Fourteen rounds of mutations on an antibody against a viral decarboxylase

Phe33 is the landmark of this site: an aromatic side chain on a target helix, with the charged pair Arg106 and Asp109 and a second aromatic, Tyr110, close by. Around this greasy patch lie acidic residues, Asp32 on one side and Glu112 on another, and a polar loop that includes Ser25. The target is S-adenosylmethionine decarboxylase, from a viral metagenome. No binding result here was measured at the bench; structures and outcomes alike are computed.

Target sequence: MSVGKHIILDLYDVNNEILQSINTSTLYIFNDFIDHILKTANIHLLSKNIHFFDFNHENKKIDGAFTALYLLSESHLSIHTWPEKRYIAIDIFTCGNCNVEYIAQRFIDYFEPKNKKLTLLERGKYPK

The binder is an antibody Fv with a heavy chain (HC) and a light chain (LC), each numbered sequentially along the chain shown.

Starting design: VH: DVQLQESGPSLVKPSQTLSLTCSVTGDSVTSNVWSWIRKFPGNRLEYMGYVNFGGGTEYNPSLKSRISITRDTSKNQYYLDLNSVTTEDTATYYCANQPFTYWGQGTLVTVSA VL: DIVLTQSPATLSVTPGNSVSLSCRASQSVYIPVHWYQQKSHESPRLLIKASDMRASGIPSRFSGSGSGTDFTLSINSVETEDFGMYFCQQVLRPPPTFGGGTKLEIK

A model of the two together, with the target as the first chain:
Amino acid sequence: MSVGKHIILDLYDVNNEILQSINTSTLYIFNDFIDHILKTANIHLLSKNIHFFDFNHENKKIDGAFTALYLLSESHLSIHTWPEKRYIAIDIFTCGNCNVEYIAQRFIDYFEPKNKKLTLLERGKYPK
Amino acid sequence: DVQLQESGPSLVKPSQTLSLTCSVTGDSVTSNVWSWIRKFPGNRLEYMGYVNFGGGTEYNPSLKSRISITRDTSKNQYYLDLNSVTTEDTATYYCANQPFTYWGQGTLVTVSA
Amino acid sequence: DIVLTQSPATLSVTPGNSVSLSCRASQSVYIPVHWYQQKSHESPRLLIKASDMRASGIPSRFSGSGSGTDFTLSINSVETEDFGMYFCQQVLRPPPTFGGGTKLEIK
Repeated sequence: MSVGKHIILDLYDVNNEILQSINTSTLYIFNDFIDHILKTANIHLLSKNIHFFDFNHENKKIDGAFTALYLLSESHLSIHTWPEKRYIAIDIFTCGNCNVEYIAQRFIDYFEPKNKKLTLLERGKYPK
Repeated sequence: DVQLQESGPSLVKPSQTLSLTCSVTGDSVTSNVWSWIRKFPGNRLEYMGYVNFGGGTEYNPSLKSRISITRDTSKNQYYLDLNSVTTEDTATYYCANQPFTYWGQGTLVTVSA
Repeated sequence: DIVLTQSPATLSVTPGNSVSLSCRASQSVYIPVHWYQQKSHESPRLLIKASDMRASGIPSRFSGSGSGTDFTLSINSVETEDFGMYFCQQVLRPPPTFGGGTKLEIK
């Protein structure tokens, strides 16, 4: 019996018009999207922490570079973005009855990647 | 309670600069993202741009280099300047926050000779 | 720019009946669609954000739905105070754009 499901989601060649539109001035749009998908999935958000970077690793000003952690009643959601690489790393860990695949697909729909890698793991299953 | 109030001239001649003021009460002009929207005759709404927490701006590309949005933190006001106006700029102009929960009453600006 | 097409342009309804207003986007705007009400000589009033989330203080007779390109505002049991203009707005793809509006009027 597993305790939960964990999706590791890598989004490649994302739509940078959308990604770079996420900044401190427009964050409410992305927050509303997150609230919508969690509400639809019947997942309770406890708290969140989002940090925006003003510069990439080459000291160039960049929009859409952030790291976010969402504390859920039953685990977590994390997002790390690299707009200079058009890449987003997402971890979705929820309870075993939660529709984690729904959440992953919502991120795919939102960011419009040209390619993706999705790894699904079961967590808390006793090893044989 | 947050309130927004537009002020400025109701009549502007073609080729001049349209200048409007939004006075903000109940919130600081540095505590929000503040925008301008206009409504043309015939009910077409157009988003014009914003000024953010740090004074940075973003403009609708259709307004290109004609638009400037600025603020004065000591007066708790932000401003719209639209250069080189034509009769096609006749509209009701609104100030609003983002996410568009507070709007001013709107001010009609007519551009005519 | 994203074009939002609202239909019908005018909708006549008897108070107490229910209506649905349509907003169609020229390309996918997914979820970040807002709905506004504007009565004569008033400012726009935010009704719905993120396609289906009521703004603070909005009566439960208003609801929204849709994603991608097709969005709907529903008003159950229309009241006389509901007559006026309704606009949709997409905020996903800069610049934000508005639909042309639907006028809700008494039949």

In the starting model, LC covers most of the helical surface. Its Tyr30 packs against Phe33, Asp109 and Tyr110 and hydrogen-bonds to Arg106, while Lys49 and Arg93 form salt bridges with Asp32 and Glu112. HC sits over Ser25 and Tyr28 of the target. Each round below is compared with the baseline, the best design so far.

Round 1 is LC Val91→Leu. Val91, in CDR-L3, rests on the target's Ile29. According to the prediction, the mutation makes the binder worse at holding the target, so the baseline stays. Leu91 reaches both Tyr28 and Ile29, but elsewhere Lys49 loses its salt bridge with Asp32 and LC Leu92 loses Ile18. Those losses may outweigh the extra hydrophobic contact.

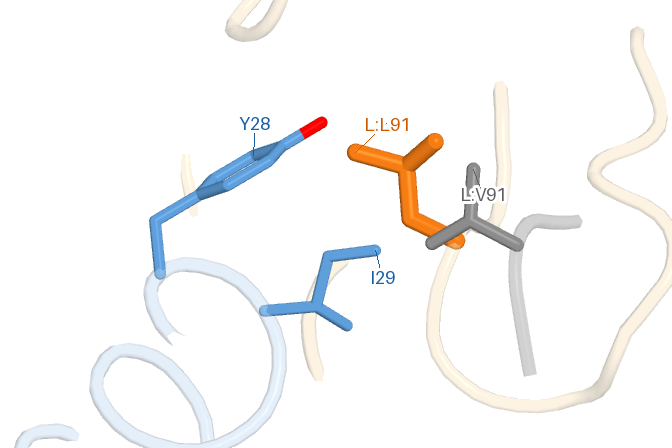
LC Val91→Leu beside target residues Tyr28 and Ile29, with the old side chain in gray, the new one in orange and the target in blue. These views use one predicted model apiece and draw its polar contacts as dashes; only those that persist from model to model count as bonds in the text.

Round 2 is LC Pro32→Asp, in CDR-L1, where the proline also packs on Ile29. Introduced into the baseline, it produces a large predicted loss in binding, and it is dropped. The model finds no reliable placement for the variant, so there are no new contacts to read. A likely reason is that a charged carboxylate is poorly suited to a nonpolar neighborhood.

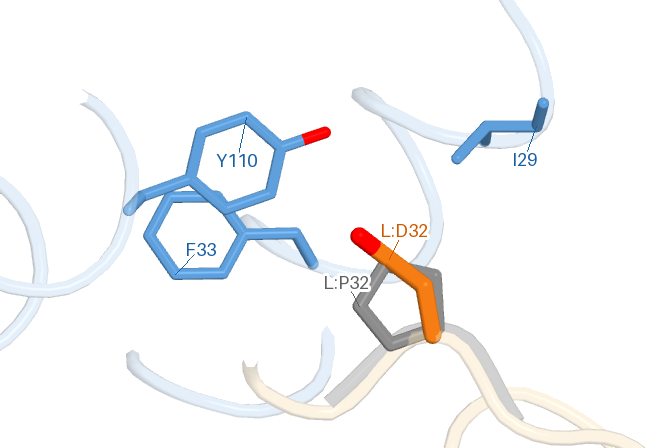
LC Pro32→Asp, laid onto the earlier design's pose, near target residues Ile29, Phe33 and Tyr110.

Round 3 pairs HC Tyr50→Glu / LC Ser28→Arg. Tyr50, in CDR-H2, packs on the target's Ser25; Ser28, in CDR-L1, has no steady contact. HC Tyr50→Glu / LC Ser28→Arg: predicted binding deteriorates severely versus the baseline, which is kept. Again no trustworthy pose emerges. Glutamate gives up the tyrosine's aromatic surface, which may contribute, but the two mutations cannot be separated.

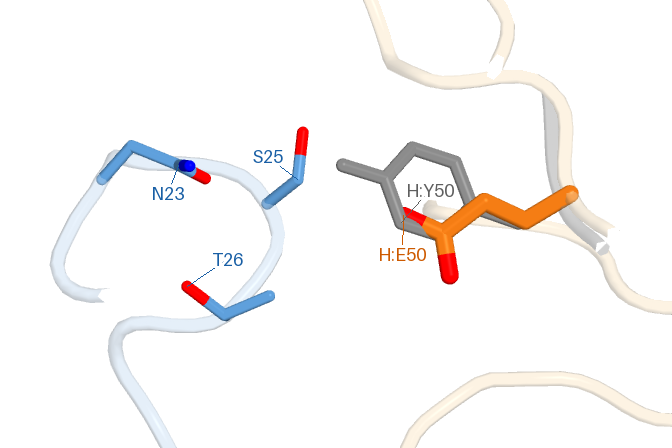
HC Tyr50→Glu, laid onto the earlier design's pose, near target residues Asn23, Ser25 and Thr26.

Round 4 returns to CDR-L3 with LC Val91→Met, again replacing the valine that sits on Ile29. According to the prediction, this makes the binder no better or worse at holding the target, and the baseline keeps its valine. Met91 still packs on Ile29 and gains no other target residue, which fits the flat result.

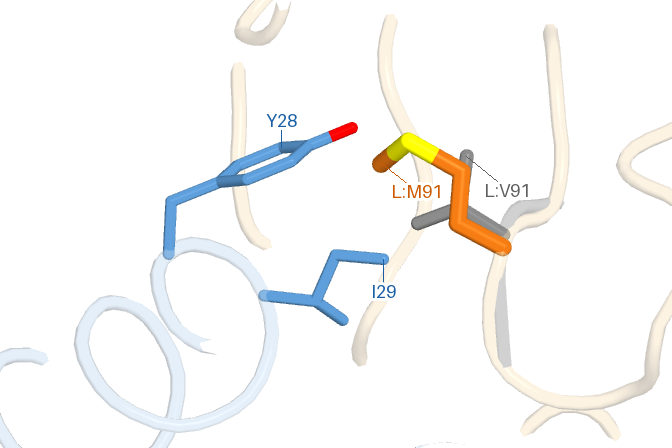
LC Val91→Met near target residues Tyr28 and Ile29.

Round 5 combines HC Phe53→Tyr / LC His34→Phe. Both old residues are peripheral: Phe53 makes only slight contact with Thr24 and Ser25, and His34 only grazes Tyr28. Introduced into the baseline, the pair produces a large predicted loss in binding and is not kept. The complex can no longer be placed with confidence, and such minor contacts do not explain so large a drop.

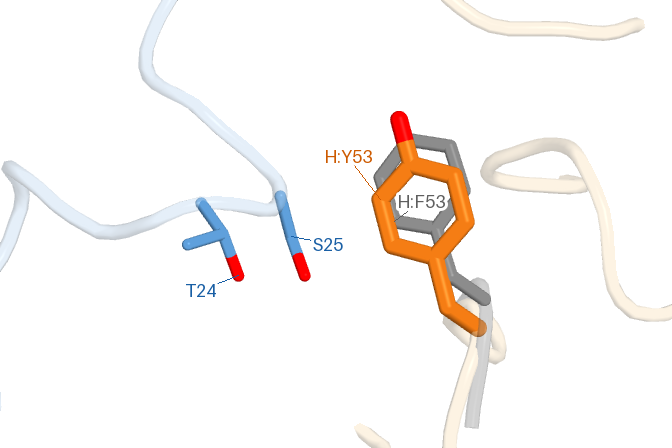
HC Phe53→Tyr near target residues Thr24 and Ser25.

Round 6 carries three mutations, HC Gly54→Asp / LC Tyr30→Phe / LC Pro32→Ile. Gly54 has no steady contact, Tyr30 holds the Phe33 patch and Arg106, and Pro32 sits on Ile29. HC Gly54→Asp / LC Tyr30→Phe / LC Pro32→Ile: predicted binding improves over the baseline, and all three are carried forward. Phe30 loses the hydrogen bond to Arg106 but packs on it, along with Phe33, Asp109 and Tyr110. Ile32 now packs on Phe33 and Tyr110, and LC Met53 gains Asp32, though LC Ile31 loses Phe33. Added hydrophobic contact around Phe33 and Tyr110 is a plausible cause, but the gain belongs to the trio; Asp54 still touches nothing steadily.

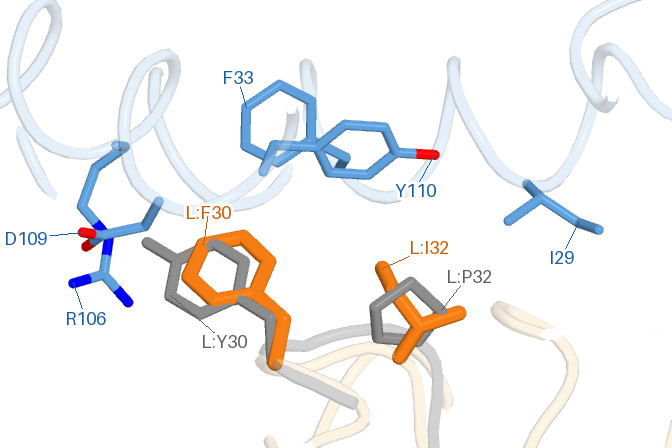
LC Tyr30→Phe and LC Pro32→Ile near target residues Ile29, Phe33, Arg106, Asp109 and Tyr110.

Round 7 is LC Asp52→Tyr. Asp52, in CDR-L2, hydrogen-bonds to the target's His36. According to the prediction, the change makes the binder far worse at holding the target, so Asp52 remains. The variant has no dependable pose. Tyrosine lacks the aspartate's negative charge and is much larger, and either difference could disturb the pairing with His36.

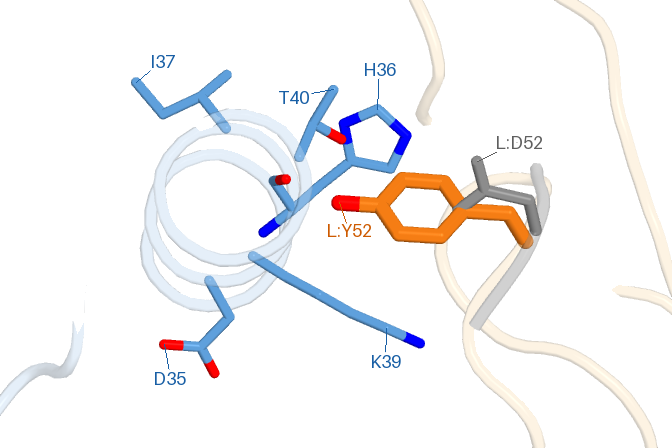
LC Asp52→Tyr, laid onto the earlier design's pose, near target residues Asp35, His36, Ile37, Lys39 and Thr40.

Round 8 joins HC Pro99→Phe / LC Met53→Arg. Pro99, in CDR-H3, packs on the target's Tyr28; Met53, in CDR-L2, lies against Asp32, Asp35 and His36. Introduced into the baseline, the two produce a large predicted loss in binding and are rejected. No pose can be relied on. An arginine near two aspartates might look favorable on charge alone, so the contacts leave this result unexplained, and either mutation could be responsible.

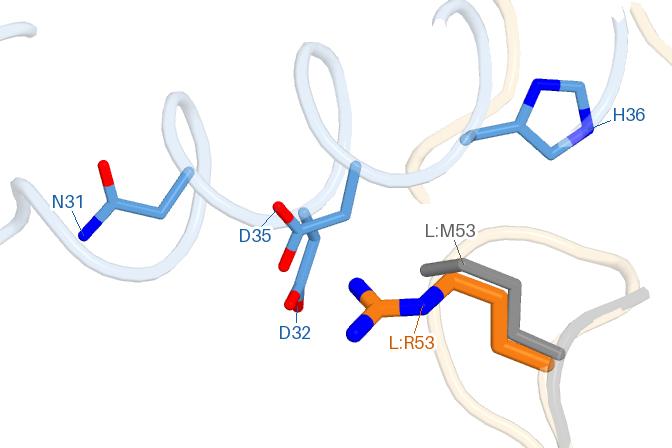
LC Met53→Arg, laid onto the earlier design's pose, near target residues Asn31, Asp32, Asp35 and His36.

Round 9 is LC Phe30→Tyr / LC Met53→Ile. Phe30 covers Phe33, Arg106, Asp109 and Tyr110, and Met53 touches Asp32, Asp35 and His36. LC Phe30→Tyr / LC Met53→Ile: predicted binding deteriorates versus the baseline, which stands. Tyr30 loses Arg106 without regaining the hydrogen bond, and Ile53 keeps only His36, while Ile32 adds Ile29. The smaller contact set is a reasonable explanation, shared between the two changes.

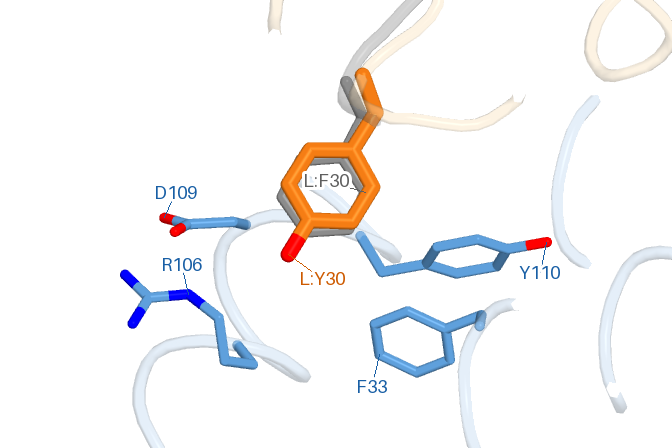
LC Phe30→Tyr near target residues Phe33, Arg106, Asp109 and Tyr110.

Round 10 brings HC Tyr50→Glu back, now with LC Phe30→Gly. Tyr50 still packs on Ser25, and Phe30 still covers the Phe33 patch. According to the prediction, the pair makes the binder far worse at holding the target, and neither is kept. The model settles on no credible complex. Glycine has no side chain to fill the space left by the phenylalanine, a probable contributor, though Glu50 may share the blame.

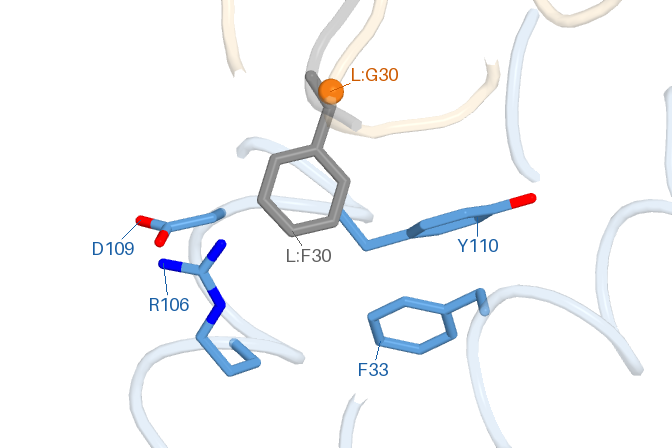
LC Phe30→Gly, laid onto the earlier design's pose, near target residues Phe33, Arg106, Asp109 and Tyr110.

Round 11 tests LC Phe30→Tyr / LC Ala50→His. Phe30 has the contacts just described, and Ala50, in CDR-L2, packs on Asp32. Introduced into the baseline, the pair produces a large predicted loss in binding, so Phe30 and Ala50 stay. Yet Tyr30 recovers its hydrogen bond to Arg106, His50 touches Asp32 and His36, and HC Gln98 hydrogen-bonds to Tyr28. The only listed loss elsewhere is Met53 from Asp32, so the contacts do not account for the size of the drop.

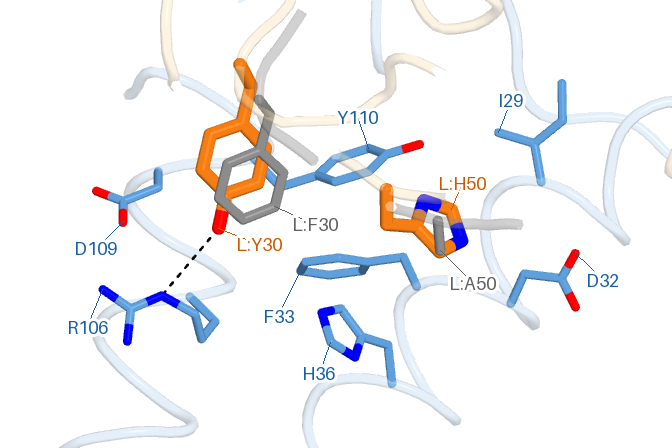
LC Phe30→Tyr and LC Ala50→His near target residues Ile29, Asp32, Phe33, His36, Arg106, Asp109 and Tyr110.

Round 12 is LC Ser51→Ala / LC Arg93→Lys. Ser51 makes no steady contact, while Arg93 forms the salt bridge with Glu112. LC Ser51→Ala / LC Arg93→Lys: predicted binding improves over the baseline, and both are carried forward. Lys93 keeps the salt bridge and also packs on Glu17 and Ile18. LC Pro94 gains Glu17 and Lys49 packs on Asp32, though Met53 loses Asp32. Lysine's positive charge suits the two glutamates, a likely help, but Ala51 was not tested separately.

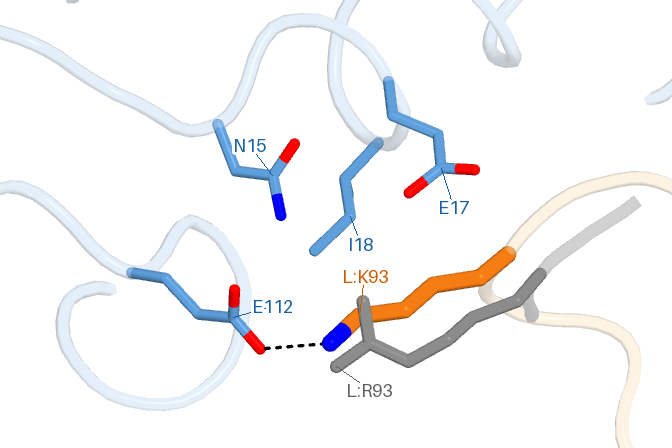
LC Arg93→Lys near target residues Asn15, Glu17, Ile18 and Glu112.

Round 13 repeats LC Val91→Leu on this changed background, where Val91 still packs on Ile29. According to the prediction, it now makes the binder better at holding the target, and Leu91 joins the baseline. It again packs on both Tyr28 and Ile29, but this time without the losses at Lys49 and Leu92 seen in round 1. That difference may be why the same mutation fares differently.

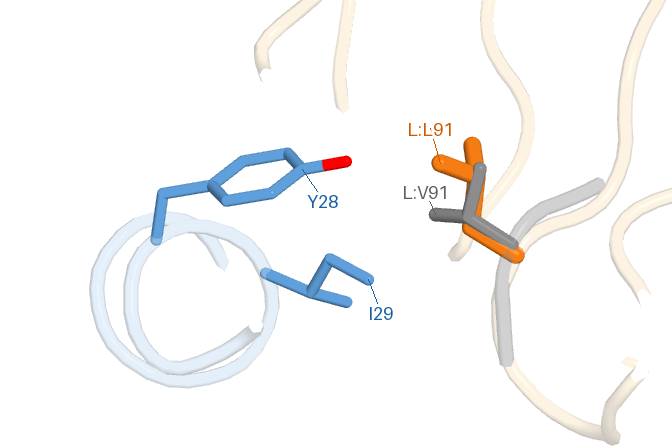
LC Val91→Leu near target residues Tyr28 and Ile29, in the later background.

Round 14 makes three changes, HC Glu58→Leu / HC Phe100→Met / LC Leu92→Asp. Glu58 and Phe100 have only marginal contact with Asn23 and Tyr28, whereas Leu92 packs on Ile18 and Tyr110. Introduced into the baseline, they produce a large predicted loss in binding, and none is retained. The pose is lost. Putting a charged aspartate against Ile18 and Tyr110 is the most readable problem, though the three are not separated.

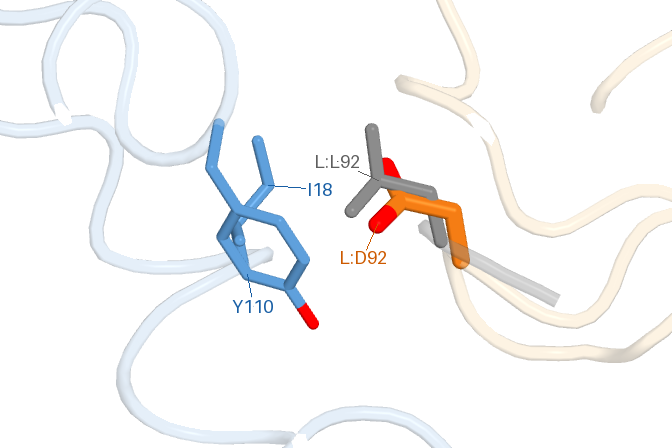
LC Leu92→Asp, laid onto the earlier design's pose, near target residues Ile18 and Tyr110.

The best design is therefore the one from round 13, carrying HC Gly54→Asp and LC Tyr30→Phe, Pro32→Ile, Ser51→Ala, Val91→Leu and Arg93→Lys. It is predicted to bind far better than the start.

Final design: VH: DVQLQESGPSLVKPSQTLSLTCSVTGDSVTSNVWSWIRKFPGNRLEYMGYVNFDGGTEYNPSLKSRISITRDTSKNQYYLDLNSVTTEDTATYYCANQPFTYWGQGTLVTVSA VL: DIVLTQSPATLSVTPGNSVSLSCRASQSVFIIVHWYQQKSHESPRLLIKAADMRASGIPSRFSGSGSGTDFTLSINSVETEDFGMYFCQQLLKPPPTFGGGTKLEIK

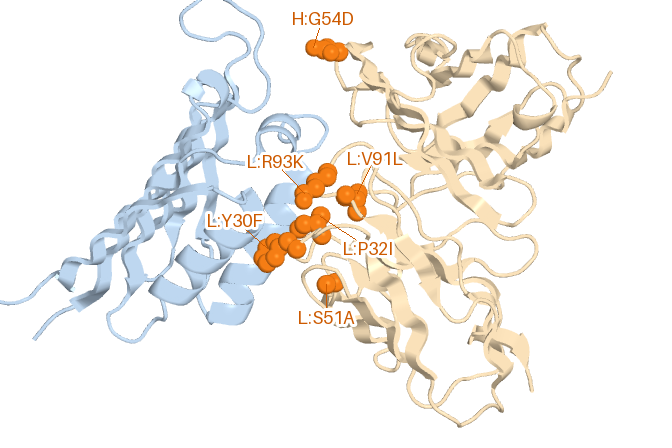
The whole final complex, with the target in pale blue, the binder in pale orange and the side chains that differ from the start as orange spheres.

Overall, the predictions favor a light chain that is hydrophobic at its center and charged at its edges. At LC30 they favor an aromatic against Phe33, Arg106, Asp109 and Tyr110; phenylalanine looks preferable to tyrosine, though every comparison included another mutation. LC32 should stay nonpolar, since aspartate alone is predicted to be very damaging. LC92 suits leucine against Ile18 and Tyr110, and LC91 accepts valine, methionine or leucine, with leucine's benefit depending on its surroundings. At the edges, a positive LC93 answers Glu112, with lysine also reaching Glu17, while Lys49 pairs with Asp32. Asp52 is best left to hold His36, and Met53 beside it has no better replacement among those tried. On the heavy chain, Tyr50 and Asn52 meet Ser25, and Gln98 and Pro99 meet Tyr28; glutamate at HC50 fared badly in both pairings. What to avoid, then, is acid in the nonpolar center, loss of the aromatic at LC30, and the assumption that a mutation judged once will behave the same on a new background.